# Nanobody variants against a DM2 domain-containing protein from Pseudomonadota

Target sequence: MSRSREERGEEETRKAEAKVKKTGKPAGGARGGITAPVQPSEDLASIVGSDRLPRSEVVKKVWDYIKKNDLQNPKDRREILADDNLRKVFGTKKVTMFEMNKHLSRHLAA

Starting nanobody, numbered sequentially along the chain: EVQLVESGGRLVRTGGSLRLSCAASGSISDISVVGWFRQAPGKEREVVALINYDTDETWHADFVKGRFTISRDNAKNTVYLQMNSLKPEDTAVYYCAAILIVSPSVYWGQGTQVTVSS

Predicted complex (target, then binder):
Amino acid sequence: MSRSREERGEEETRKAEAKVKKTGKPAGGARGGITAPVQPSEDLASIVGSDRLPRSEVVKKVWDYIKKNDLQNPKDRREILADDNLRKVFGTKKVTMFEMNKHLSRHLAA
Amino acid sequence: EVQLVESGGRLVRTGGSLRLSCAASGSISDISVVGWFRQAPGKEREVVALINYDTDETWHADFVKGRFTISRDNAKNTVYLQMNSLKPEDTAVYYCAAILIVSPSVYWGQGTQVTVSS
């Protein structure tokens, strides 16, 4: 019945991938898709460091941080209970693992 | 973008077992989390199990604990749901879903029907 965020998200993803695929001239950092290094925002850098790194490494480091600081809700481990550092990235105190990557994308620049 | 195709749903008797498959294609290296969801007639879709590609952790809902197991085979780009000790209450359409690394999109399969007869 209602349109899902999936449809809107797919359109945004498709546009971003099209930009990457069309450029053999990497302007603005869109070089070679998901393995290209990205620049964490200042807020995200407090968790993953300020060096450019692949998106997969960013997500891995965020999960390492979550586990080290025991930030998963013990009653529902799908939920991440953000500490002060993560709240700057998520913009909220609680997110699910399905929502987490949406918030991370706002803090990465190609 | 990712395409997901579920398979393996069928009619089984109470106490039986079934393995569902979710084959992924497209931008599969971008996958971060895959989940199995189900929707019974007249009920809302509910999460059954998750597998986190970034940590290799799995999660299972309490109502399937000890009976269902999510797993993956990276060589085949396939996620499985092994369902044991099936009950009539497990009757539903089962969907797999994926989210990609740093993407707002959730990608859904078309679903596969599981029917458990008493």
């Amino acid at each position: 019945m209602s349109r899902s965020r999936e449809e809107r998200g797919e359109e945004e993803t498709r546009k971003a991938e099209a930009k990457v695929k069309k450029t053999g001239k990497p302007a603005g950092g869109a070089r070679g898709g998901i393995t290209a290094p990205v620049q964490p925002s200042e807020d995200l850098a407090s968790i993953v460091g300020s060096d450019r790194l692949p998106r997969s490494e960013v997500v891995k480091k965020v999960w390492d941080y979550i586990k080290k600081n025991d930030l998963q809700n013990p009653k529902d481990r799908r939920e991440i209970l953000a500490d002060d550092n993560l709240r700057k990235v998520f913009g909220t105190k609680k997110v699910t693992m399905f929502e987490m990557n949406k918030h991370l994308s706002r803090h990465l620049a190609a | 973008e990712v395409q997901l195709v579920e398979s393996g749903g069928r009619l089984v008797r109470t106490g039986g077992s079934l393995r569902l498959s979710c084959a992924a294609s497209g931008s599969i290296s971008d996958i971060s989390v895959v989940g199995w969801f189900r929707q019974a007639p007249g009920k809302e879709r509910e999460v059954v199990a998750l597998i986190n590609y970034d940590t290799d952790e799995t999660w299972h809902a309490d109502f399937v604990k000890g009976r269902f197991t999510i797993s993956r085979d990276n060589a085949k780009n396939t996620v499985y749901l092994q369902m044991n000790s099936l009950k009539p209450e497990d009757t539903a359409v089962y969907y797999c879903a994926a989210i990609l690394i740093v993407s707002p999109s959730v990608y859904w399969g078309q679903g596969t029907q599981v029917t458990v007869s008493s």

Nothing here is measured: all structures and outcomes are computed predictions.

## Round 1: N52V/Y107K

N52V/Y107K is a predicted regression from the starting design, which serves as the first template. It removes an amide from the binder's CDR2 and swaps a CDR3 aromatic ring for a positive charge. Neither design docks reliably, so contacts cannot explain the loss, and both edits are dropped.

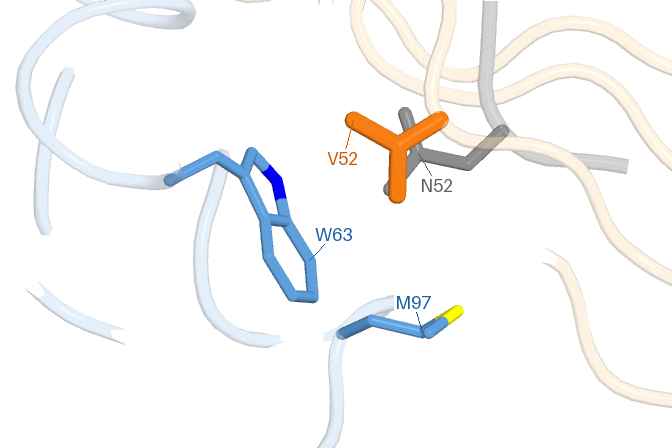
N52V beside target Trp63 and Met97, with the old side chain gray, the new one orange and target residues blue. Throughout, dashed lines are the polar contacts of just the one model drawn; the description keeps to bonds found in a majority of the models.

## Round 2: N52Y

In the N52Y variant, predicted recognition of the target is poorer than in the template. A large ring replaces the small CDR2 amide, but the binder's placement remains too uncertain to show why that hurts. Binder Asn52 stays.

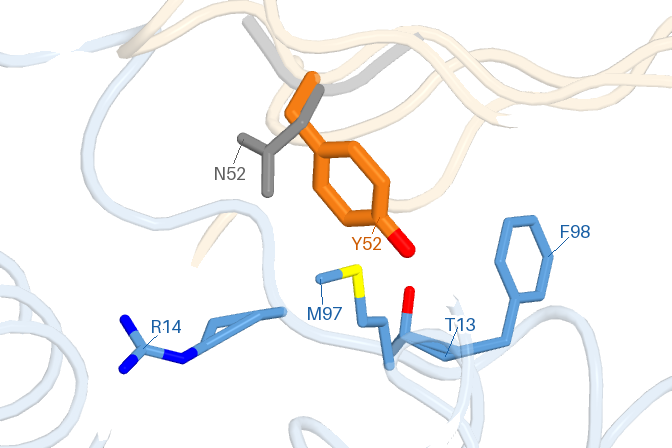
N52Y with target Met97 and Phe98, the old binder overlaid on the new pose.

## Round 3: E57D/V106I

Modelling E57D/V106I suggests essentially unchanged binding. Both edits are conservative, shortening an acid in CDR2 and enlarging a hydrophobic side chain in CDR3. No dependable pose emerges, and the template stands.

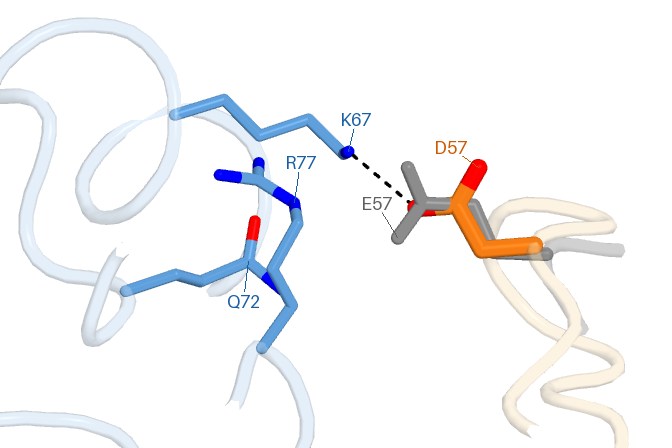
E57D with target Lys67, Gln72 and Arg77.

## Round 4: N52D

Think of N52D as a predicted downgrade. Aspartate is about the size of asparagine, so charge or hydrogen bonding may matter here, although there is no trustworthy pose to check this against. The edit is discarded.

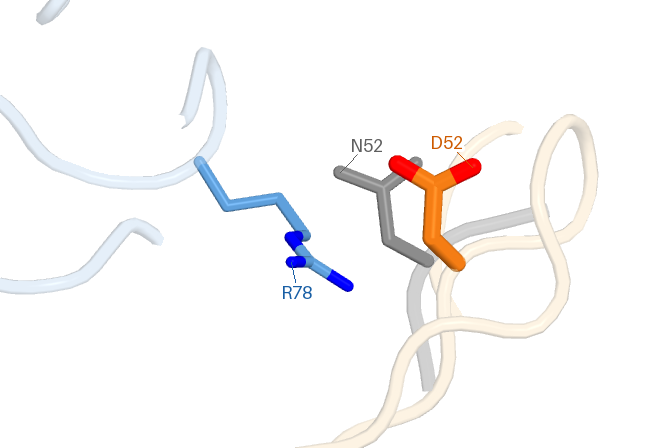
N52D with target Arg78, the old binder overlaid on the new pose.

## Round 5: I99T/S103V

I99T/S103V is a large predicted improvement and becomes the template. The complex now has a well-defined pose, with binder Thr99 resting against target Phe98 and binder Val103 grazing target Arg31 and Asn101. Threonine keeps isoleucine's branching but is smaller and more polar, which may let CDR3 settle around the target's ring. This round alone cannot divide the credit between the edits.

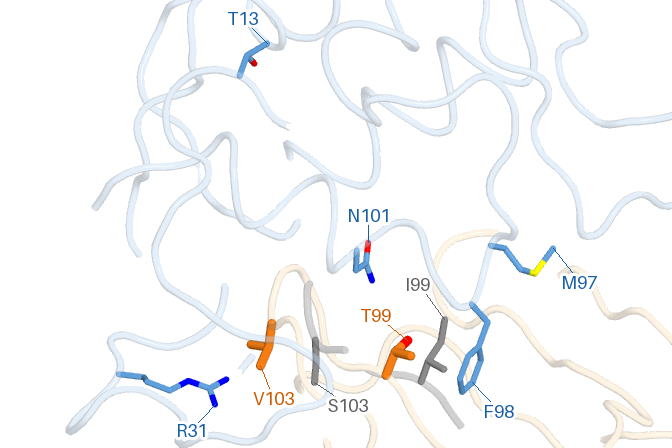
I99T/S103V with target Arg31, Met97, Phe98 and Asn101.

## Round 6: N52Q/A98V

With N52Q/A98V, computed recognition is far poorer. In the template, binder Asn52 lies against target Met97 and binder Ala98 brushes target Phe98, whereas the variant cannot be placed with confidence. Both edits add bulk and might crowd this hydrophobic patch, but either could be responsible. Neither is kept.

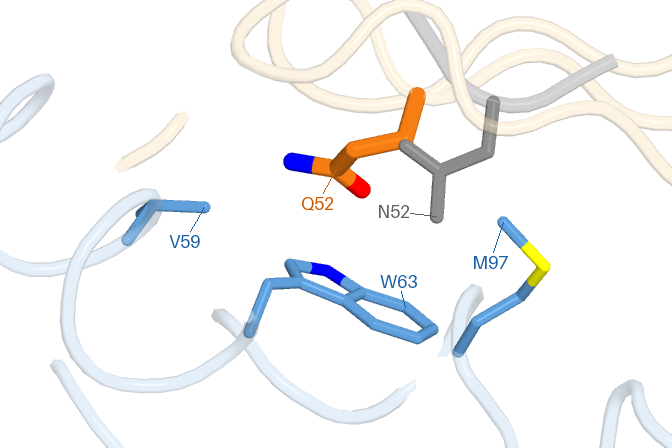
N52Q with target Val59, Trp63 and Met97.

## Round 7: G35Y/E57Y

The prediction for G35Y/E57Y points to much poorer binding, and the template is retained. Binder Gly35, in CDR1, just reaches target Phe98, while binder Glu57 forms salt bridges with target Lys67 and Arg77 and a hydrogen bond to Gln72. With the tyrosines, the pose becomes uncertain. Crowding at position 35 and loss of charge at 57 are both plausible causes.

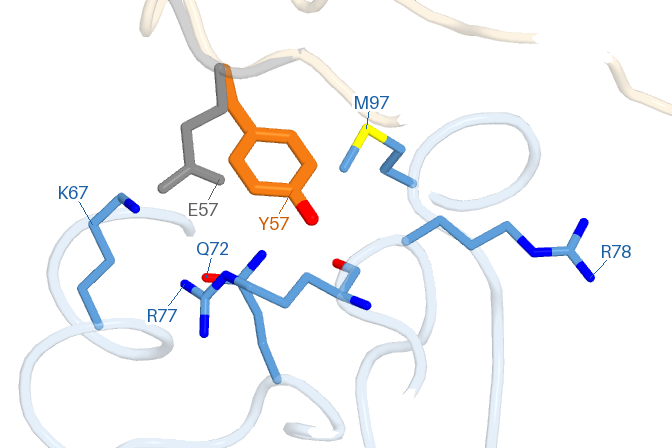
E57Y with target Lys67, Gln72 and Arg77, the variant overlaid on the earlier pose.

## Round 8: V103S

V103S amounts to a large upgrade in predicted binding and is carried forward. Binder Val103 skims target Arg31 and Asn101; in the shifted pose, serine lightly contacts target Asn101, Lys102 and Ser105. The backbone hydrogen bond to target Asn101 passes from binder Leu100 to Val102. An unbranched, polar residue may suit this polar stretch of helix better than valine does.

Because this restores the starting serine, the template now differs from the start only by I99T. That edit therefore accounts for the net gain so far.

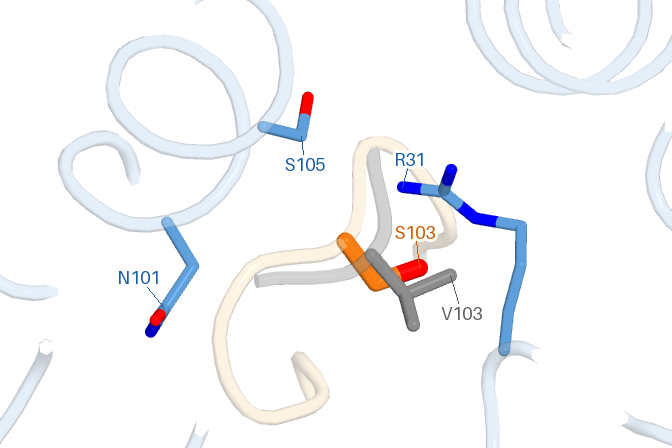
V103S with target Arg31, Asn101 and Ser105, the old binder overlaid on the new pose.

## Round 9: V106L

V106L is a large predicted regression and is not adopted. Both valine and leucine at this CDR3 position contact target Phe98. Elsewhere, binder Leu100 regains its backbone hydrogen bond to target Asn101, and binder Trp59 loses its packing against target Asp76. The longer leucine may sit differently on the ring and disturb the fit as far away as CDR2.

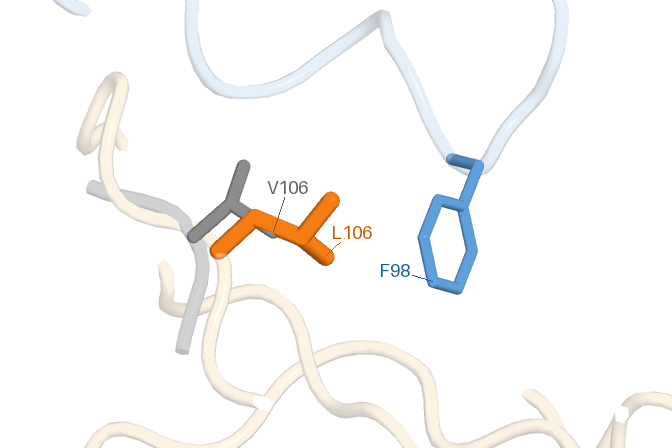
V106L with target Phe98.

## Round 10: D30K

In the D30K variant, modelled recognition roughly equals the template's. Binder Asp30, in CDR1, leans on target Ile34, while lysine only grazes target Gly32 and Ile34. Neither makes a salt bridge, which may be why reversing the charge matters so little. The aspartate stays.

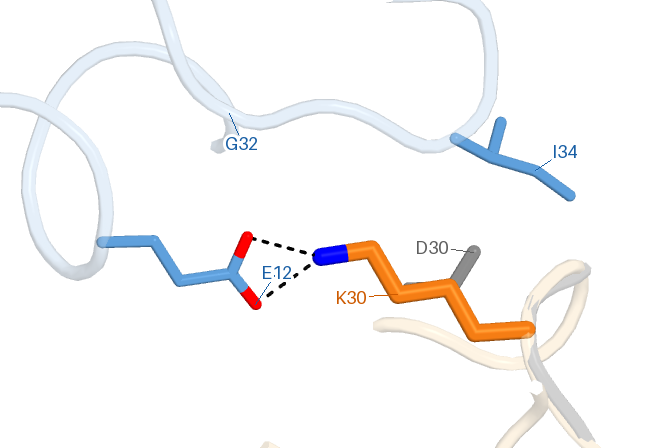
D30K with target Gly32 and Ile34, the old binder overlaid on the new pose.

## Round 11: P104A

Modelling P104A suggests about the same binding, so the template is unchanged. Binder Pro104 meets target Lys19, whereas alanine meets target Lys102, and binder Leu50 loses contact with target Phe98. CDR3 apparently does not depend on proline's rigidity here.

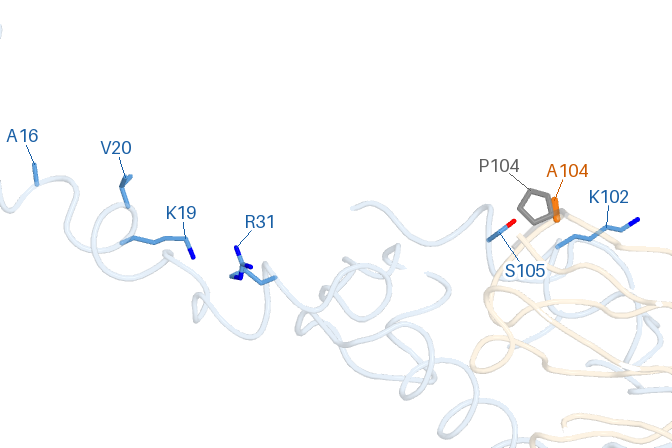
P104A with target Lys19 and Lys102.

## Round 12: T55I

Think of T55I as a predicted upgrade, and as the new template. Binder Thr55, in CDR2, contacts target Trp63 and Lys67; isoleucine contacts only Trp63. Binder Asp54 also loses its contact with that tryptophan, and binder Glu57 gives up its hydrogen bond to target Gln72 and its salt bridge with Arg77. The gain despite these losses suggests that a fully hydrophobic side chain suits the indole ring better than one bearing a hydroxyl.

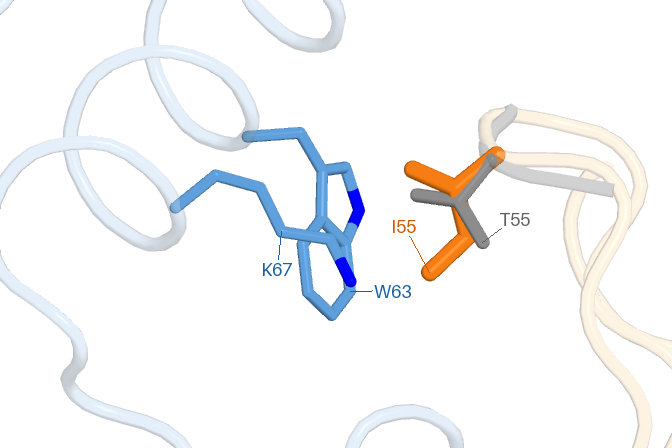
T55I with target Trp63 and Lys67.

## Round 13: W59R

W59R is computed to fall far behind the template and is dropped. Binder Trp59 hydrogen-bonds to target Asp76 and lies against both Asp76 and Arg78. Arginine instead contacts target Arg77 and Arg78, the pose moves, and binder Ser103 loses a backbone hydrogen bond with target Lys102. Replacing a broad ring with a positive charge probably sits poorly with this arginine-bearing loop.

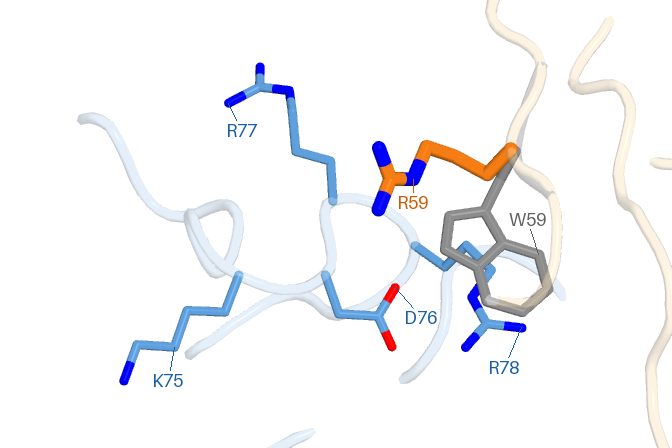
W59R with target Asp76, Arg77 and Arg78, the old binder overlaid on the new pose.

## Round 14: S32L

With S32L, predicted recognition is far poorer. Binder Ser32, in CDR1, hydrogen-bonds to target Asn101; the leucine side chain cannot, and meets target Val59 instead. Binder Ile101 loses its own contact with that valine, while binder Val102 loses its backbone bond to target Asn101 and its packing on Ser105. Leucine seems both to remove a polar anchor and to displace CDR3, so serine stays.

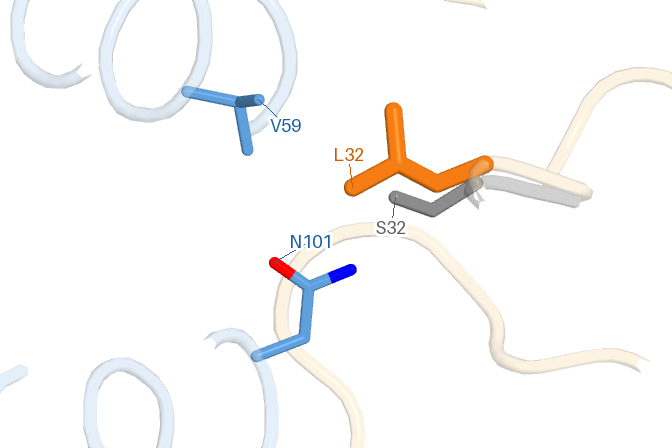
S32L with target Val59 and Asn101.

## Round 15: S103Q

The prediction for S103Q indicates little change in binding, and the template stands. Binder Ser103 shares a backbone hydrogen bond with target Lys102. After a shift in pose, glutamine only brushes target Asn101, Lys102 and Ser105, so that bond appears dispensable. Tolerance of glutamine fits the inference that this position prefers polar residues to valine.

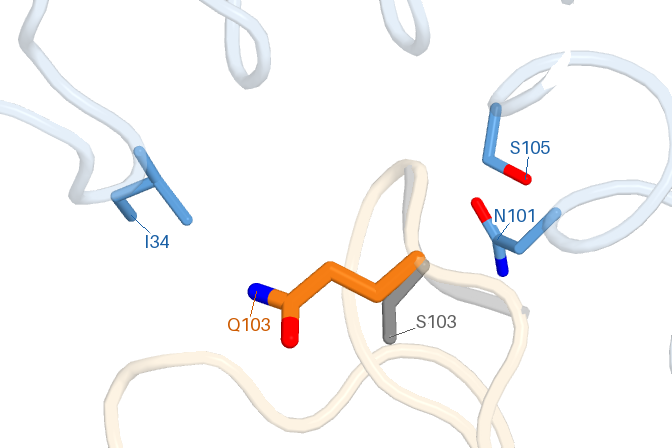
S103Q with target Asn101 and Ser105, the old binder overlaid on the new pose.

## Round 16: S29G

S29G is a neutral edit for predicted binding and is not carried forward. The pose shifts, but serine and glycine alike make only glancing contact with target Ile34. This CDR1 side chain probably contributes little.

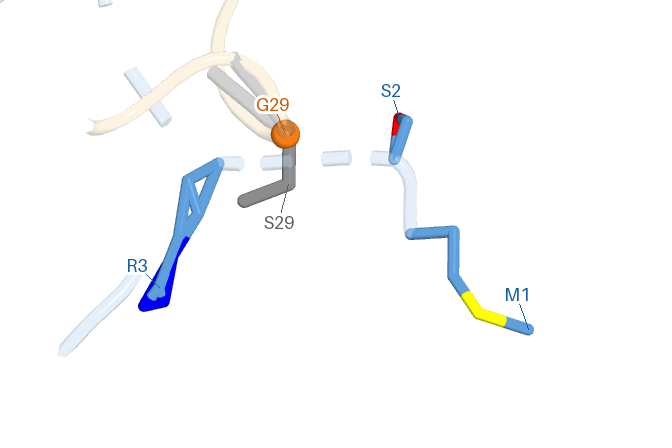
S29G with target Met1, Ser2 and Arg3, the old binder overlaid on the new pose.

## Round 17: N52Y

On the current template, N52Y is a large predicted regression and is again rejected. Tyrosine keeps asparagine's contact with target Met97, but binder Leu50 comes away from target Met97 and Phe98, and binder Trp59 loses its hydrogen bond to target Asp76. The ring may hold its CDR2 neighbours off the surface.

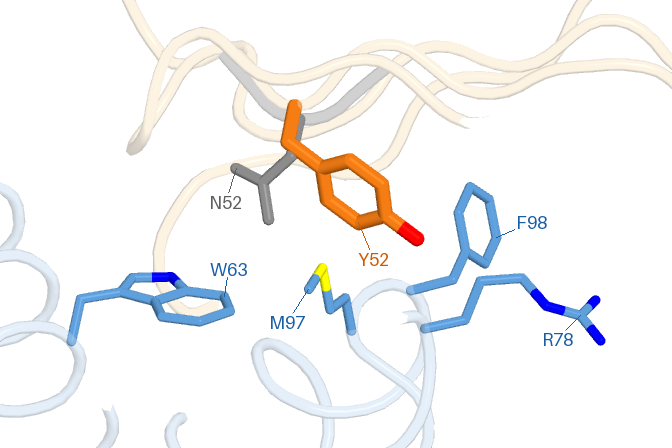
N52Y with target Trp63, Arg78, Met97 and Phe98.

## Round 18: V102D

In the V102D variant, modelled recognition is far poorer. Binder Val102 nestles among target Arg55, Val58, Leu104, Ser105 and Leu108, with its backbone bonded to Asn101. Aspartate keeps only a faint contact with target Arg55, the pose shifts, and binder Ser103 loses its backbone bond to target Lys102. Burying a charge in this largely hydrophobic pocket is probably too costly, even beside an arginine. Valine stays.

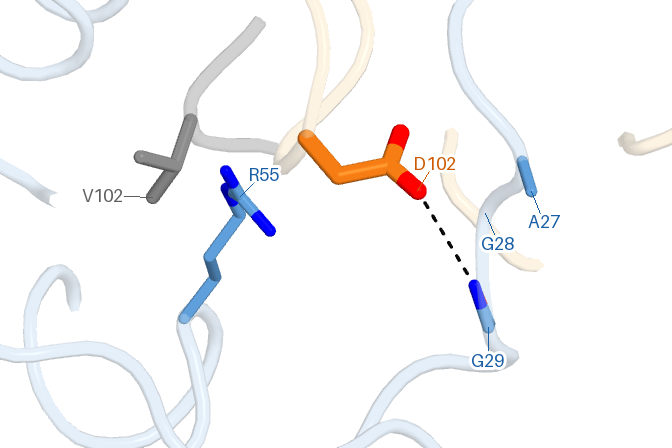
V102D with target Ala27, Gly28, Gly29 and Arg55, the old binder overlaid on the new pose.

## Round 19: N52H

Modelling N52H suggests much poorer binding, and the edit is dropped. Histidine retains the contact with target Met97 and adds packing and a hydrogen bond with Trp63. Binder Trp59 and Ile101 also gain contacts, with target Arg77 and Ser56 respectively. However, CDR3 loses its backbone bonds to target Asn101 and Lys102, and binder Val102 leaves target Leu104. The local gains seem to come at the expense of how CDR3 is seated.

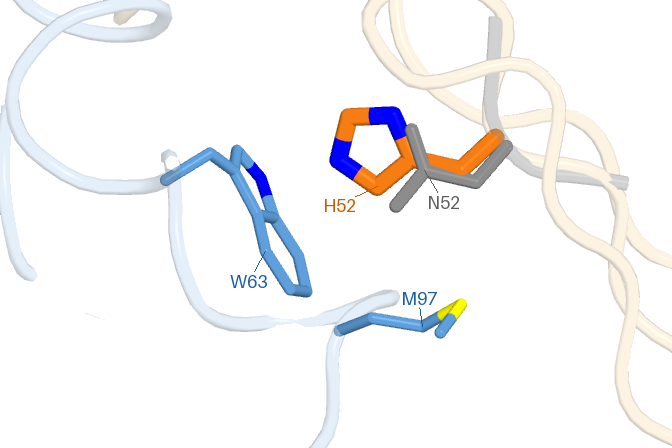
N52H with target Trp63 and Met97.

## Final design: T55I/I99T

The best design carries T55I/I99T. It is predicted to bind far better than the start, with a confidently modelled interface.

Final sequence: EVQLVESGGRLVRTGGSLRLSCAASGSISDISVVGWFRQAPGKEREVVALINYDIDETWHADFVKGRFTISRDNAKNTVYLQMNSLKPEDTAVYYCAATLIVSPSVYWGQGTQVTVSS

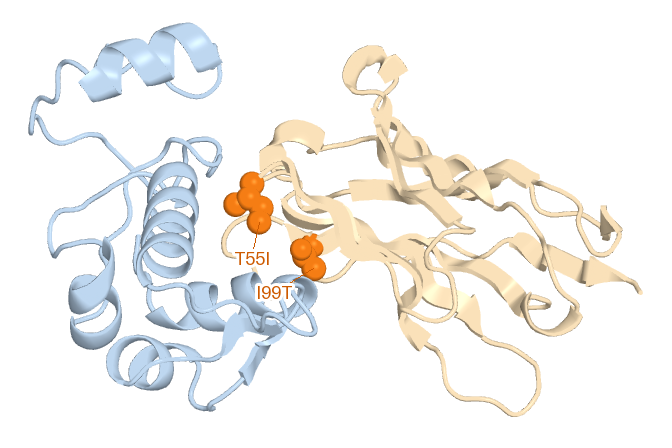
The whole complex, with the target pale blue, the binder pale orange and the T55I/I99T side chains as orange spheres.

## What this target wants from a binder

The predictions favor a close fit around target Met97 and Phe98, supplied by binder Val33, Phe37, Leu50, Asn52, Ala97, Thr99 and Val106. Threonine does far better than isoleucine at 99, and valine far better than leucine at 106. Position 52 appears to need a small, neutral amide, since aspartate, histidine and tyrosine each do worse.

Along the target helix bearing Asn101, the models favor a small hydrogen-bonding residue at binder position 32 and a hydrophobic one at 102. In CDR2, they favor isoleucine at 55 against target Trp63 and tryptophan at 59 against target Asp76 and Arg78. Binder Glu57 pairs with target Lys67, though its contribution is never isolated.

The edits to avoid are those that add bulk at binder positions 32, 52 or 106, a positive charge at 59, a negative charge at 102, or valine at 103. Positions 29, 30 and 104 accept the substitutions tried, as 103 accepts glutamine, with little change in predicted binding.